# An antibody Fv against a Hydrogenophaga carboxypeptidase regulatory-like domain

The starting design is an antibody Fv that lies across a loop and neighbouring strands of its target, a carboxypeptidase regulatory-like domain-containing protein from Hydrogenophaga.

Starting design: VH: QITLKESGPTLVKPTQTLTLTCTVSGFSLTKYDVHWIRQPPGKALEWLGVIYKTGATDYNAAFMSRLTITKDNSKNQVVLTMNNMDPVDTATYYCARSEEFNSDDTYWGQGTLVTVSS VL: DIQMTQSPSSLSASVGDRVTITCKASQDVGQFVAWYQQKPGKAPKLLIYDGSKRATGVPDRFSGSGYGTDFTFTISSLQPEDIATYFCQQDVMAPYTFGQGTKLEIK

Target: MPPFLSRPAARWAPVLLTGALAWPGLSSAHSLLLVCQPAADNMVQCKGEFSDGSDAAGMAVSVKAYDERVLAKGTLGGDSTWRFHPPEGEYFVRLEDGGEHSVEVDHTDVKP

Structure prediction before any mutation:
């Protein structure tokens, strides 16, 4: 009885992606989250929040070149969002609280 | 103790090139940006430009055709070069350390008056 | 460039008076306004940053408020040592522009 499974199927068994190293109960409940998406008028809109669901309204946000030049900055509004005109070339968006929390989104991760 | 000190000529003739040195102490130029600001007598402060910790620069567009900011991290020196000086460029020139958002970590030099006169 | 328009250009007040200085930005700067004190012959000293945060060591009679385009700096009870020129600055977008200053005198 020949098995039908001996073809050169590029199908591997992807079910073993258990790479989450975070345990429930770690003291990192206040991680910043940042998502940036294209918006109307050739803008980018970013939204921030903490991993425990608390909002990040009023937090500092900046757009930087890879050499750390500041291209734009602002604050998250009451809806925890902020919009900017994307610069040409490479950049990243940085959300931070001026202390221990920061997160960055590369321009290549700005996706619908 | 964090300090910044501007040094260089106090009198420059029109068309000459001004070179000012900001000597810093108490912090590393590899970790902090340094700005140049000037103040004409009795007038508003004018931001000239910044050299970032990485060595990258940004200039006020009004000055960028004749303004260069460089630094030597090992000598703790930031250098402002401004070509083609004119009497309207008479001002007190300051260097300052600031993070990208103003904070308690903002420090100014004492300033140096540069007079441009024939 | 963002223009910072400061009012008044000068004022004279008595010890104990409440002093108010305003600054208007030509476009939205969020909270990114700083207030500086400058005494004759000295570099500017930061008093207020992010619109309302008092720098370390600054007396609580100094305060700031505002968001967007309209900002206010207040000295709640004027003291003799408060004779200075005061400047606002936006630090959201280069060139980081300053107001023209307010010269404060004690009569």
């Amino acid at each position: 009885m020949p098995p039908f499974l001996s073809r050169p199927a590029a199908r591997w068994a992807p079910v073993l992606l258990t790479g989450a190293l975070a345990w429930p109960g770690l003291s990192s409940a206040h991680s910043l989250l940042l998502v940036c998406q294209p918006a109307a008028d050739n803008m980018v809109q970013c939204k921030g929040e903490f991993s425990d669901g608390s909002d990040a309204a009023g937090m500092a946000v900046s757009v930087k070149a890879y050499d750390e030049r500041v291209l734009a900055k602002g604050t998250l509004g009451g809806d925890s969002t902020w919009r900017f005109h994307p610069p040409e070339g490479e950049y990243f968006v940085r959300l931070e609280d001026g202390g221990e929390h920061s997160v960055e989104v590369d321009h290549t991760d700005v996706k619908p | 103790q964090i300090t910044l000190k501007e040094s260089g000529p106090t009198l420059v003739k029109p068309t000459q090139t001004l070179t000012l040195t900001c000597t810093v102490s108490g912090f590393s130029l590899t970790k902090y940006d340094v700005h140049w600001i000037r103040q004409p007598p009795g007038k508003a402060l004018e931001w000239l430009g910044v050299i970032y910790k990485t060595g990258a620069t940004d200039y006020n567009a009004a000055f960028m055709s004749r303004l260069t900011i460089t630094k030597d991290n090992s000598k703790n020196q930031v250098v402002l070069t401004m070509n083609n000086m004119d009497p309207v460029d008479t001002a007190t020139y300051y260097c300052a350390r600031s993070e990208e958002f103003n904070s308690d970590d903002t420090y100014w030099g004492q300033g140096t008056l540069v007079t441009v006169s024939s | 460039d963002i223009q910072m328009t400061q009012s008044p250009s000068s004022l004279s007040a008595s010890v104990g008076d409440r002093v108010t200085i305003t600054c208007k930005a030509s476009q939205d700067v969020g909270q990114f306004v700083a207030w500086y004190q400058q005494k004759p012959g000295k570099a500017p000293k930061l008093l207020i940053y992010d619109g309302s945060k008092r720098a370390t060591g600054v007396p609580d009679r100094f305060s700031g408020s505002g968001y967007g385009t309209d900002f206010t700096f207040t000295i709640s009870s004027l003291q003799p040592e408060d004779i200075a020129t005061y400047f606002c600055q936006q630090d959201v977008m280069a060139p980081y522009t300053f107001g023209q200053g307010t010269k404060l005198e004690i009569k």

Numbering is sequential along each chain, and binder residues are marked heavy or light. Heavy CDR-H2 covers the target's Asp67–Val70 loop. In CDR-H3, heavy Glu100 pairs with target Lys64, and heavy Phe101 rests against target Ala60 and Lys73. The light chain meets the target strand from Lys73 to Thr75.

All structures and binding effects here are computed rather than measured, and may be mistaken. Each step is compared with the working design, the best one so far.

## Heavy CDR-H3

Step 1. What does heavy p.Phe101Trp do?

Result: It is predicted to be beneficial and is carried forward. The larger ring keeps target Ala60 and Lys73, reaches Val61 and Ser62, and hydrogen-bonds to Glu96, which a phenyl ring cannot do. These gains plausibly outweigh what the shifted pose loses, including light Tyr67's hydrogen bond to target Thr75.

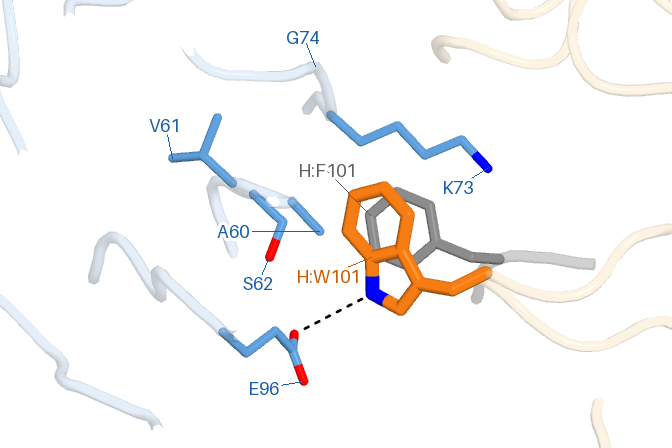
Heavy p.Phe101Trp, old side chain gray and new orange, is shown with target Ala60, Val61, Ser62, Lys73 and Glu96 in blue. Dashes in these pictures mark polar contacts in a single prediction; the description keeps to bonds found in a majority of the models.

Step 2. How does heavy p.Trp101Asn compare?

Result: Predicted affinity is much lower, so tryptophan stays. Asparagine gives up the ring's contacts and only grazes target Gly98. The pose moves, adding CDR-H2 contacts but breaking heavy Glu100's backbone hydrogen bond to target Lys73. Lost packing is a likely cause.

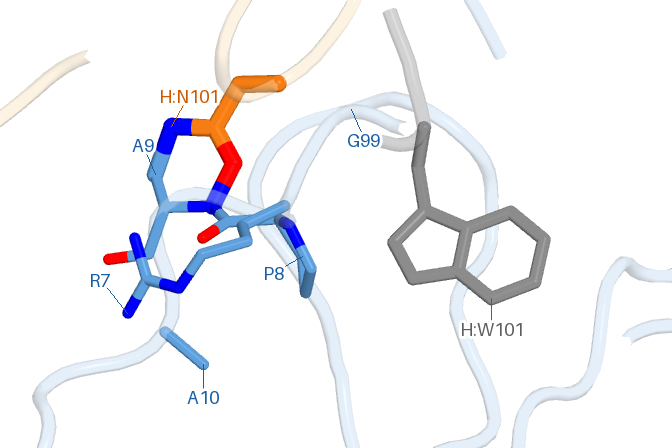
Heavy p.Trp101Asn is shown with target Arg7–Ala10 and Gly99, the old binder overlaid on the new pose.

## The light chain and heavy loops along the target strand and loop

Step 3. What follows from light p.Gln31His in CDR-L1?

Result: The substitution is predicted to be strongly deleterious and is dropped. In the working design, glutamine hydrogen-bonds to target Thr75. A rigid imidazole may not reproduce that geometry, but the variant has no reliable pose in which to check.

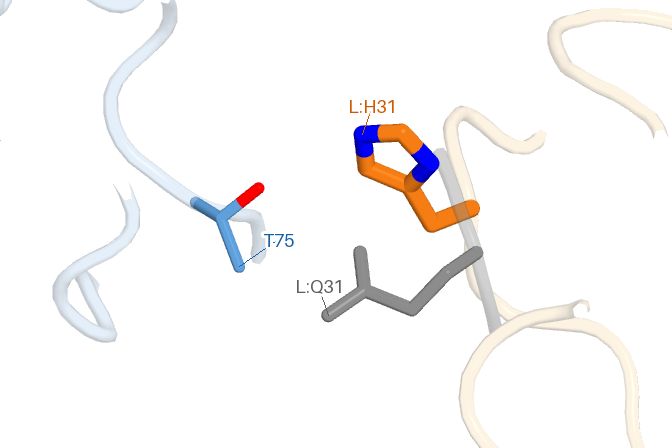
Light p.Gln31His appears beside target Thr75.

Step 4. What is the joint effect of heavy p.Ala56Thr / heavy p.Trp101Leu / light p.Val92Ala?

Result: Predicted affinity is far lower, and none is kept. Beforehand, heavy Ala56 touches target Asp67 and Arg69, heavy Trp101 covers the patch around target Ala60, and light Val92 in CDR-L3 pairs its backbone with that of target Lys73. Afterwards the complex cannot be modelled with confidence, and no single substitution can be blamed.

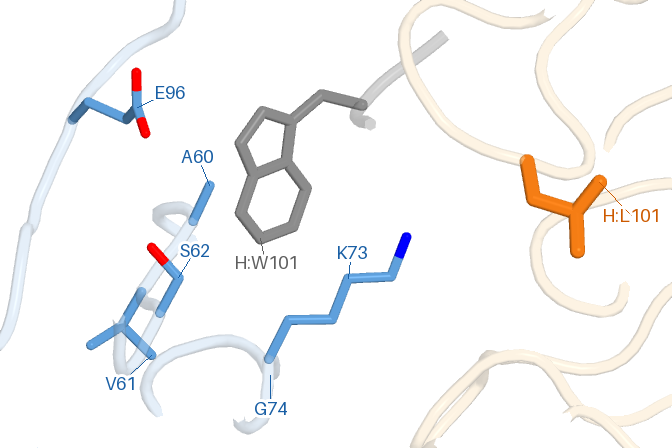
Heavy p.Trp101Leu is overlaid on the earlier pose, with target Ala60–Ser62, Lys73 and Glu96.

Step 5. How does the design respond to heavy p.Tyr52Trp / heavy p.Asp58Glu / light p.Val92Thr?

Result: This set is predicted to be strongly deleterious and is discarded. Heavy Tyr52 normally lies against target Arg69 and Val70 and bonds to the latter's backbone, while heavy Asp58 forms a salt bridge with target Arg69. The substitutions preserve aromaticity, charge and branching respectively, yet leave no dependable pose to explain the loss.

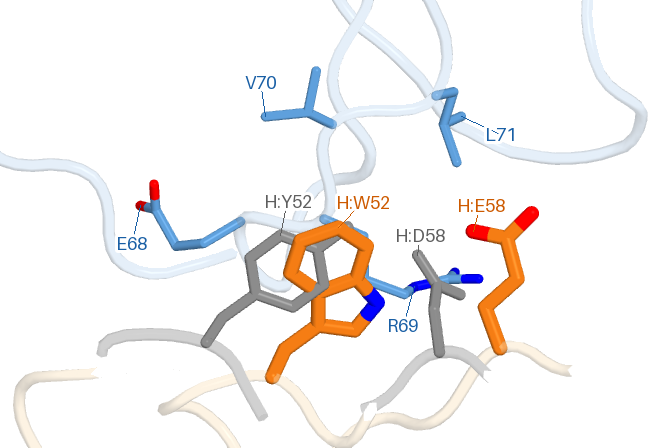
Heavy p.Tyr52Trp / heavy p.Asp58Glu are drawn with target Glu68–Leu71.

## Light CDR-L1 and CDR-L3

Step 6. What happens with light p.Phe32His?

Result: Predicted affinity is lower, and the working design stands. Phenylalanine spans target Lys73, Gly74 and Thr75. Histidine gains a hydrogen bond to the Thr75 backbone but leaves Lys73. As the pose shifts, heavy Trp101 loses target Ala60, Val61 and Glu96. The new bond apparently does not repay these losses.

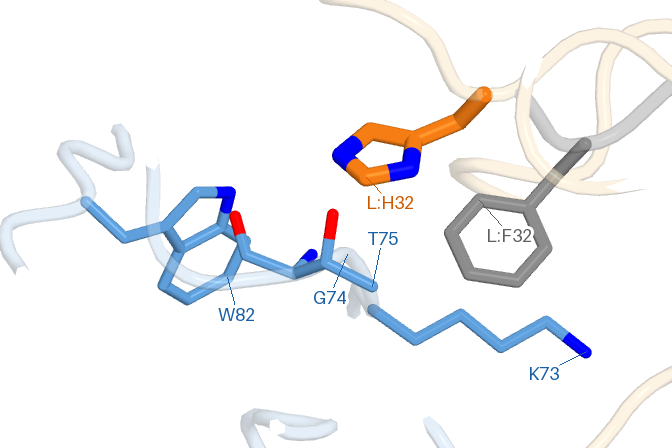
Light p.Phe32His is shown with target Lys73–Thr75 and Trp82.

Step 7. What does light p.Val92Trp change?

Result: It is predicted to be severely deleterious, so valine remains. The backbone hydrogen bond with target Lys73 holds this position close to the strand, where an indole may be too bulky. That is an inference, since the variant's placement is uncertain.

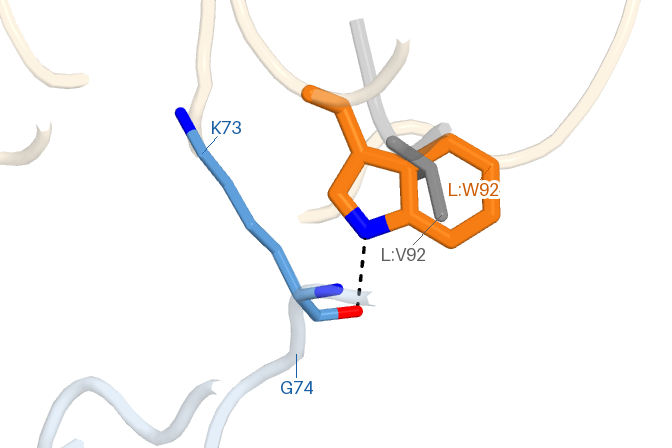
Light p.Val92Trp appears with target Lys73 and Gly74.

Step 8. How does light p.Phe32Met fare?

Result: Predicted affinity is higher, and methionine joins the working design. It releases target Thr75 but keeps Lys73 and Gly74, and the adjusted pose brings light Tyr96 against target Lys73. A flexible nonpolar chain may suit the lysine's hydrocarbon stem. The gain comes although light Asp91 loses its backbone hydrogen bond and heavy Trp101 loses target Val61 and Glu96, so those two losses alone are unlikely to explain step 6.

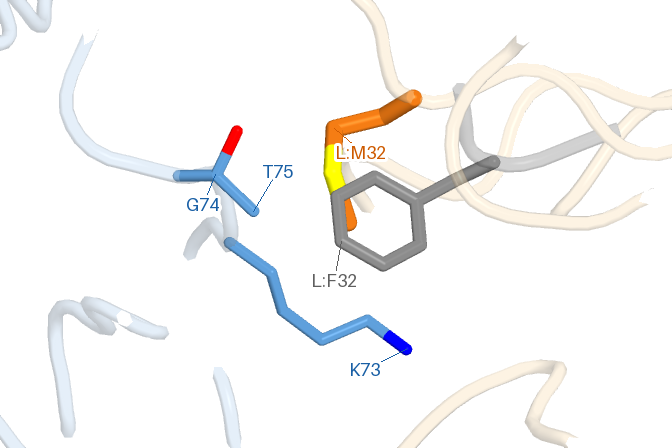
Light p.Phe32Met is drawn with target Lys73–Thr75.

Step 9. What is the effect of light p.Asp91Tyr?

Result: The substitution is predicted to be deleterious and is not kept. Aspartate forms a salt bridge with target Lys73, whereas tyrosine merely leans on it. This suggests that the lysine's positive tip favors an acidic partner.

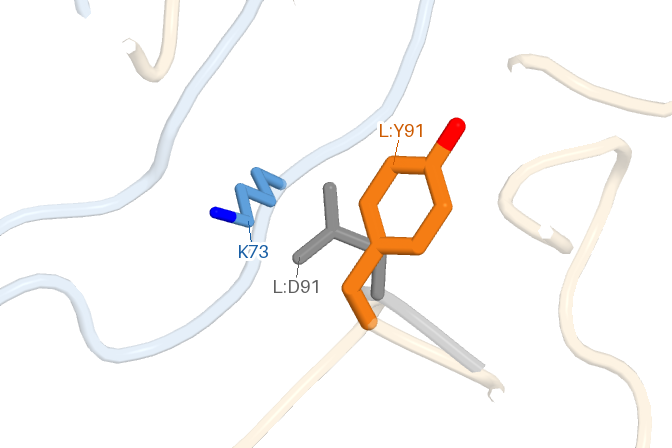
Light p.Asp91Tyr is shown beside target Lys73.

Step 10. What comes of light p.Val92His?

Result: Histidine is predicted to be beneficial and is adopted. It preserves the backbone pairing with target Lys73 and adds a side-chain hydrogen bond to that residue's backbone, a plausible source of the gain. Packing against the lysine also passes from light Tyr96 to light Asp91.

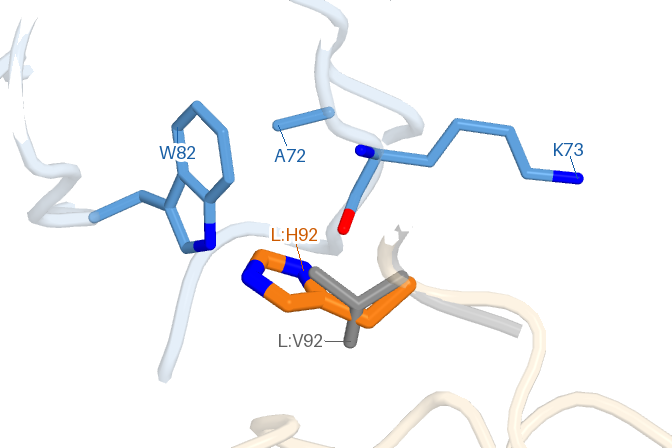
Light p.Val92His appears with target Ala72, Lys73 and Trp82.

## Heavy CDR-H2, with light-chain positions

Step 11. What do heavy p.Tyr52Trp / heavy p.Ala56Trp / light p.Lys53Thr do together?

Result: Predicted affinity is much lower, and the set is dropped. Heavy Trp52 still touches target Arg69 but loses both packing and hydrogen bonding with Val70. Heavy Trp56 adds contact with target Asp67, including a hydrogen bond, while light position 53 loses a faint touch on target Gly58. Losing Val70 may matter most, although this step does not isolate it.

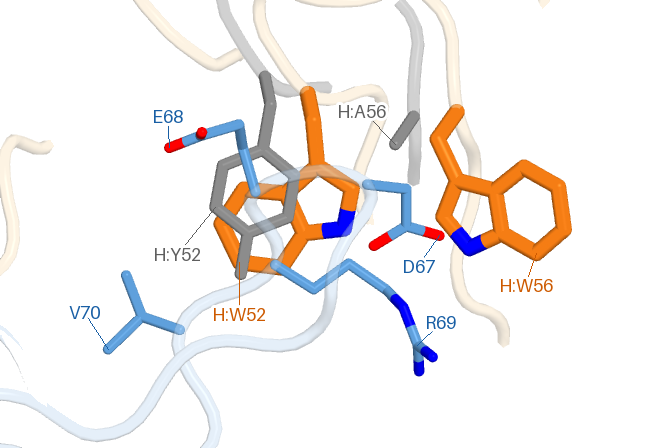
Heavy p.Tyr52Trp / heavy p.Ala56Trp are shown with target Asp67–Val70.

Step 12. How does heavy p.Thr54Ser compare?

Result: It is predicted to be neutral, and threonine stays. Serine retains the hydrogen bond to the backbone of target Asp67 in a shifted pose. Packing against target Glu68 disappears, apparently at little cost.

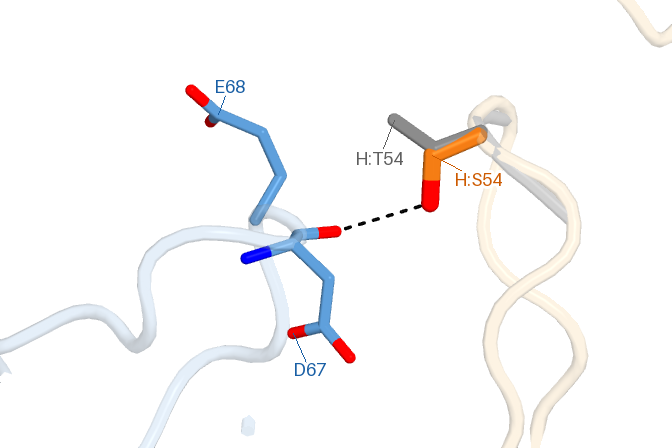
Heavy p.Thr54Ser is drawn with target Asp67 and Glu68, the old binder overlaid on the new pose.

Step 13. What follows from heavy p.Tyr52Phe / light p.Asp50Glu / light p.His92Trp?

Result: The combination is predicted to be strongly deleterious and is set aside. It removes the hydroxyl of heavy Tyr52 and the imidazole of light His92, both bonded to target backbone, and lengthens light Asp50, which only brushes target Thr75. No trustworthy pose emerges. Step 7 makes the tryptophan a suspect without clearing the others.

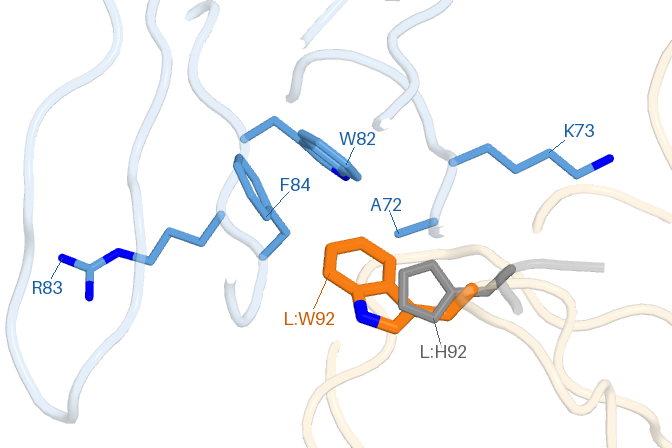
Light p.His92Trp appears with target Ala72, Lys73 and Trp82–Phe84.

Step 14. What happens with heavy p.Thr54Asn?

Result: Predicted affinity is essentially unchanged, so threonine is retained. The pose shifts, and asparagine, like serine, bonds to the backbone of target Asp67 without packing against Glu68. A small hydrogen-bonding side chain seems sufficient here.

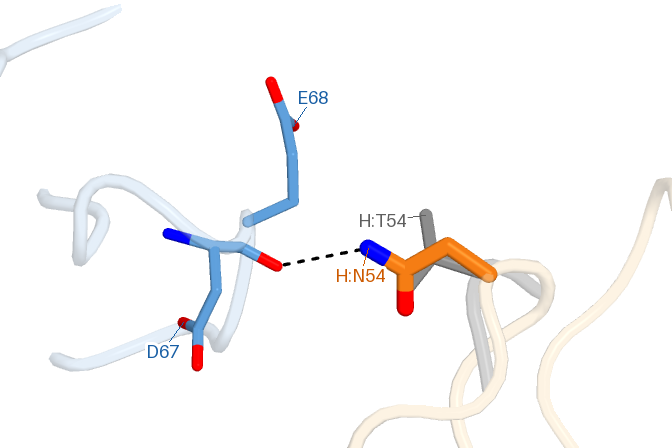
Heavy p.Thr54Asn is shown with target Asp67 and Glu68, the old binder superposed on the new pose.

## CDR-H3 and the light-chain loops

Step 15. How do heavy p.Trp101Thr / heavy p.Ser103Arg / light p.Val33Leu fare?

Result: Predicted affinity is higher, and all three are carried forward. By this point heavy Trp101 holds only a backbone hydrogen bond to target Lys73, whereas threonine nestles against target Ala60, Glu96 and Gly98. Heavy Arg103 skims target Ala60 and Thr75 where serine had no lasting contact, and light position 33 has none either way. Light Tyr96 replaces light Asp91 in packing against target Lys73. Renewed packing at heavy 101 may help, but the credit belongs to the set.

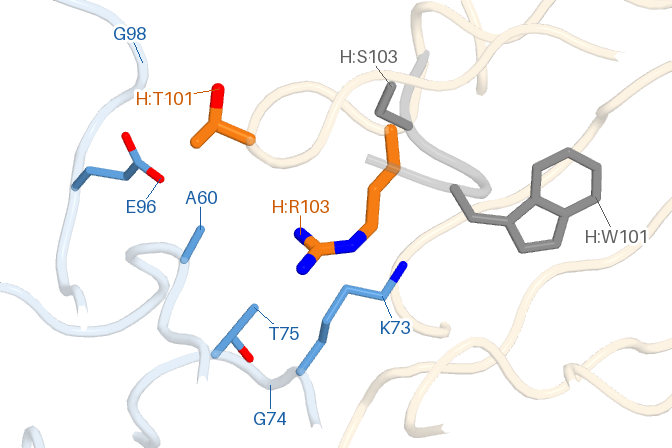
Heavy p.Trp101Thr / heavy p.Ser103Arg appear with target Ala60, Lys73–Thr75, Glu96 and Gly98, the old binder overlaid on the new pose.

Step 16. What does light p.His92Phe do?

Result: The substitution is predicted to be neutral, and histidine stays. In a shifted pose, phenylalanine keeps the backbone pairing with target Lys73 and trades the side-chain hydrogen bond for packing against target Ala72. The exchange appears roughly even.

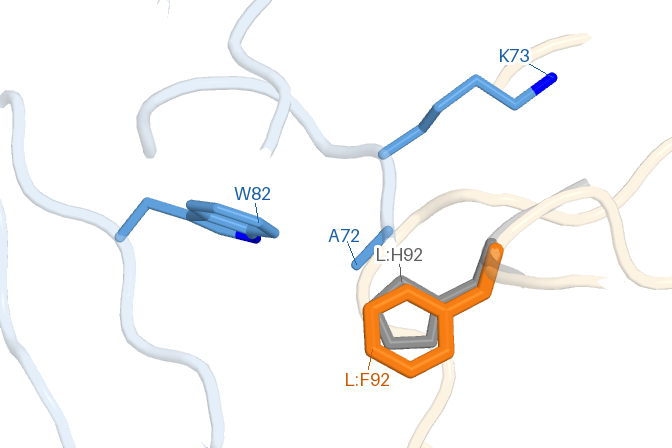
Light p.His92Phe is drawn with target Ala72, Lys73 and Trp82.

## The whole interface

The best design comes from step 15, with predicted affinity much higher than at the start and a confidently modelled interface. It carries heavy p.Phe101Thr / heavy p.Ser103Arg / light p.Phe32Met / light p.Val33Leu / light p.Val92His.

Final design: VH: QITLKESGPTLVKPTQTLTLTCTVSGFSLTKYDVHWIRQPPGKALEWLGVIYKTGATDYNAAFMSRLTITKDNSKNQVVLTMNNMDPVDTATYYCARSEETNRDDTYWGQGTLVTVSS VL: DIQMTQSPSSLSASVGDRVTITCKASQDVGQMLAWYQQKPGKAPKLLIYDGSKRATGVPDRFSGSGYGTDFTFTISSLQPEDIATYFCQQDHMAPYTFGQGTKLEIK

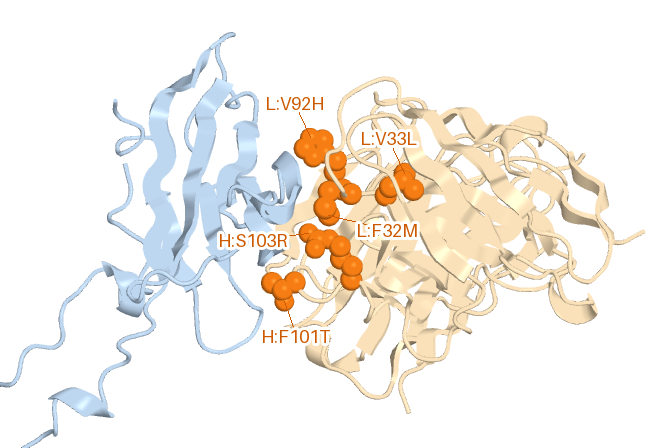
The final complex shows the target in pale blue, the binder in pale orange and the side chains changed from the start as orange spheres.

The predictions favor a binder that surrounds target Lys73, with an acid at light 91 for its charge, methionine at light 32 and tyrosine at light 96 for packing, and backbone pairing from light 92, where histidine or phenylalanine suits. Nearby, they favor glutamine at light 31, facing target Thr75.

On the target loop, the favored design keeps heavy Tyr52 against Val70, heavy Asp58 paired with target Arg69, and a small polar residue at heavy 54. Heavy Glu100 pairs with target Lys64. Heavy 101 appears to benefit from packing near target Ala60, supplied by tryptophan in one setting and by threonine with its accompanying substitutions in another.

The predictions argue against tryptophan at light 92, histidine at light 31 or 32, tyrosine at light 91 and asparagine at heavy 101. Replacing heavy Tyr52 also looks risky, though it is tested only in combinations.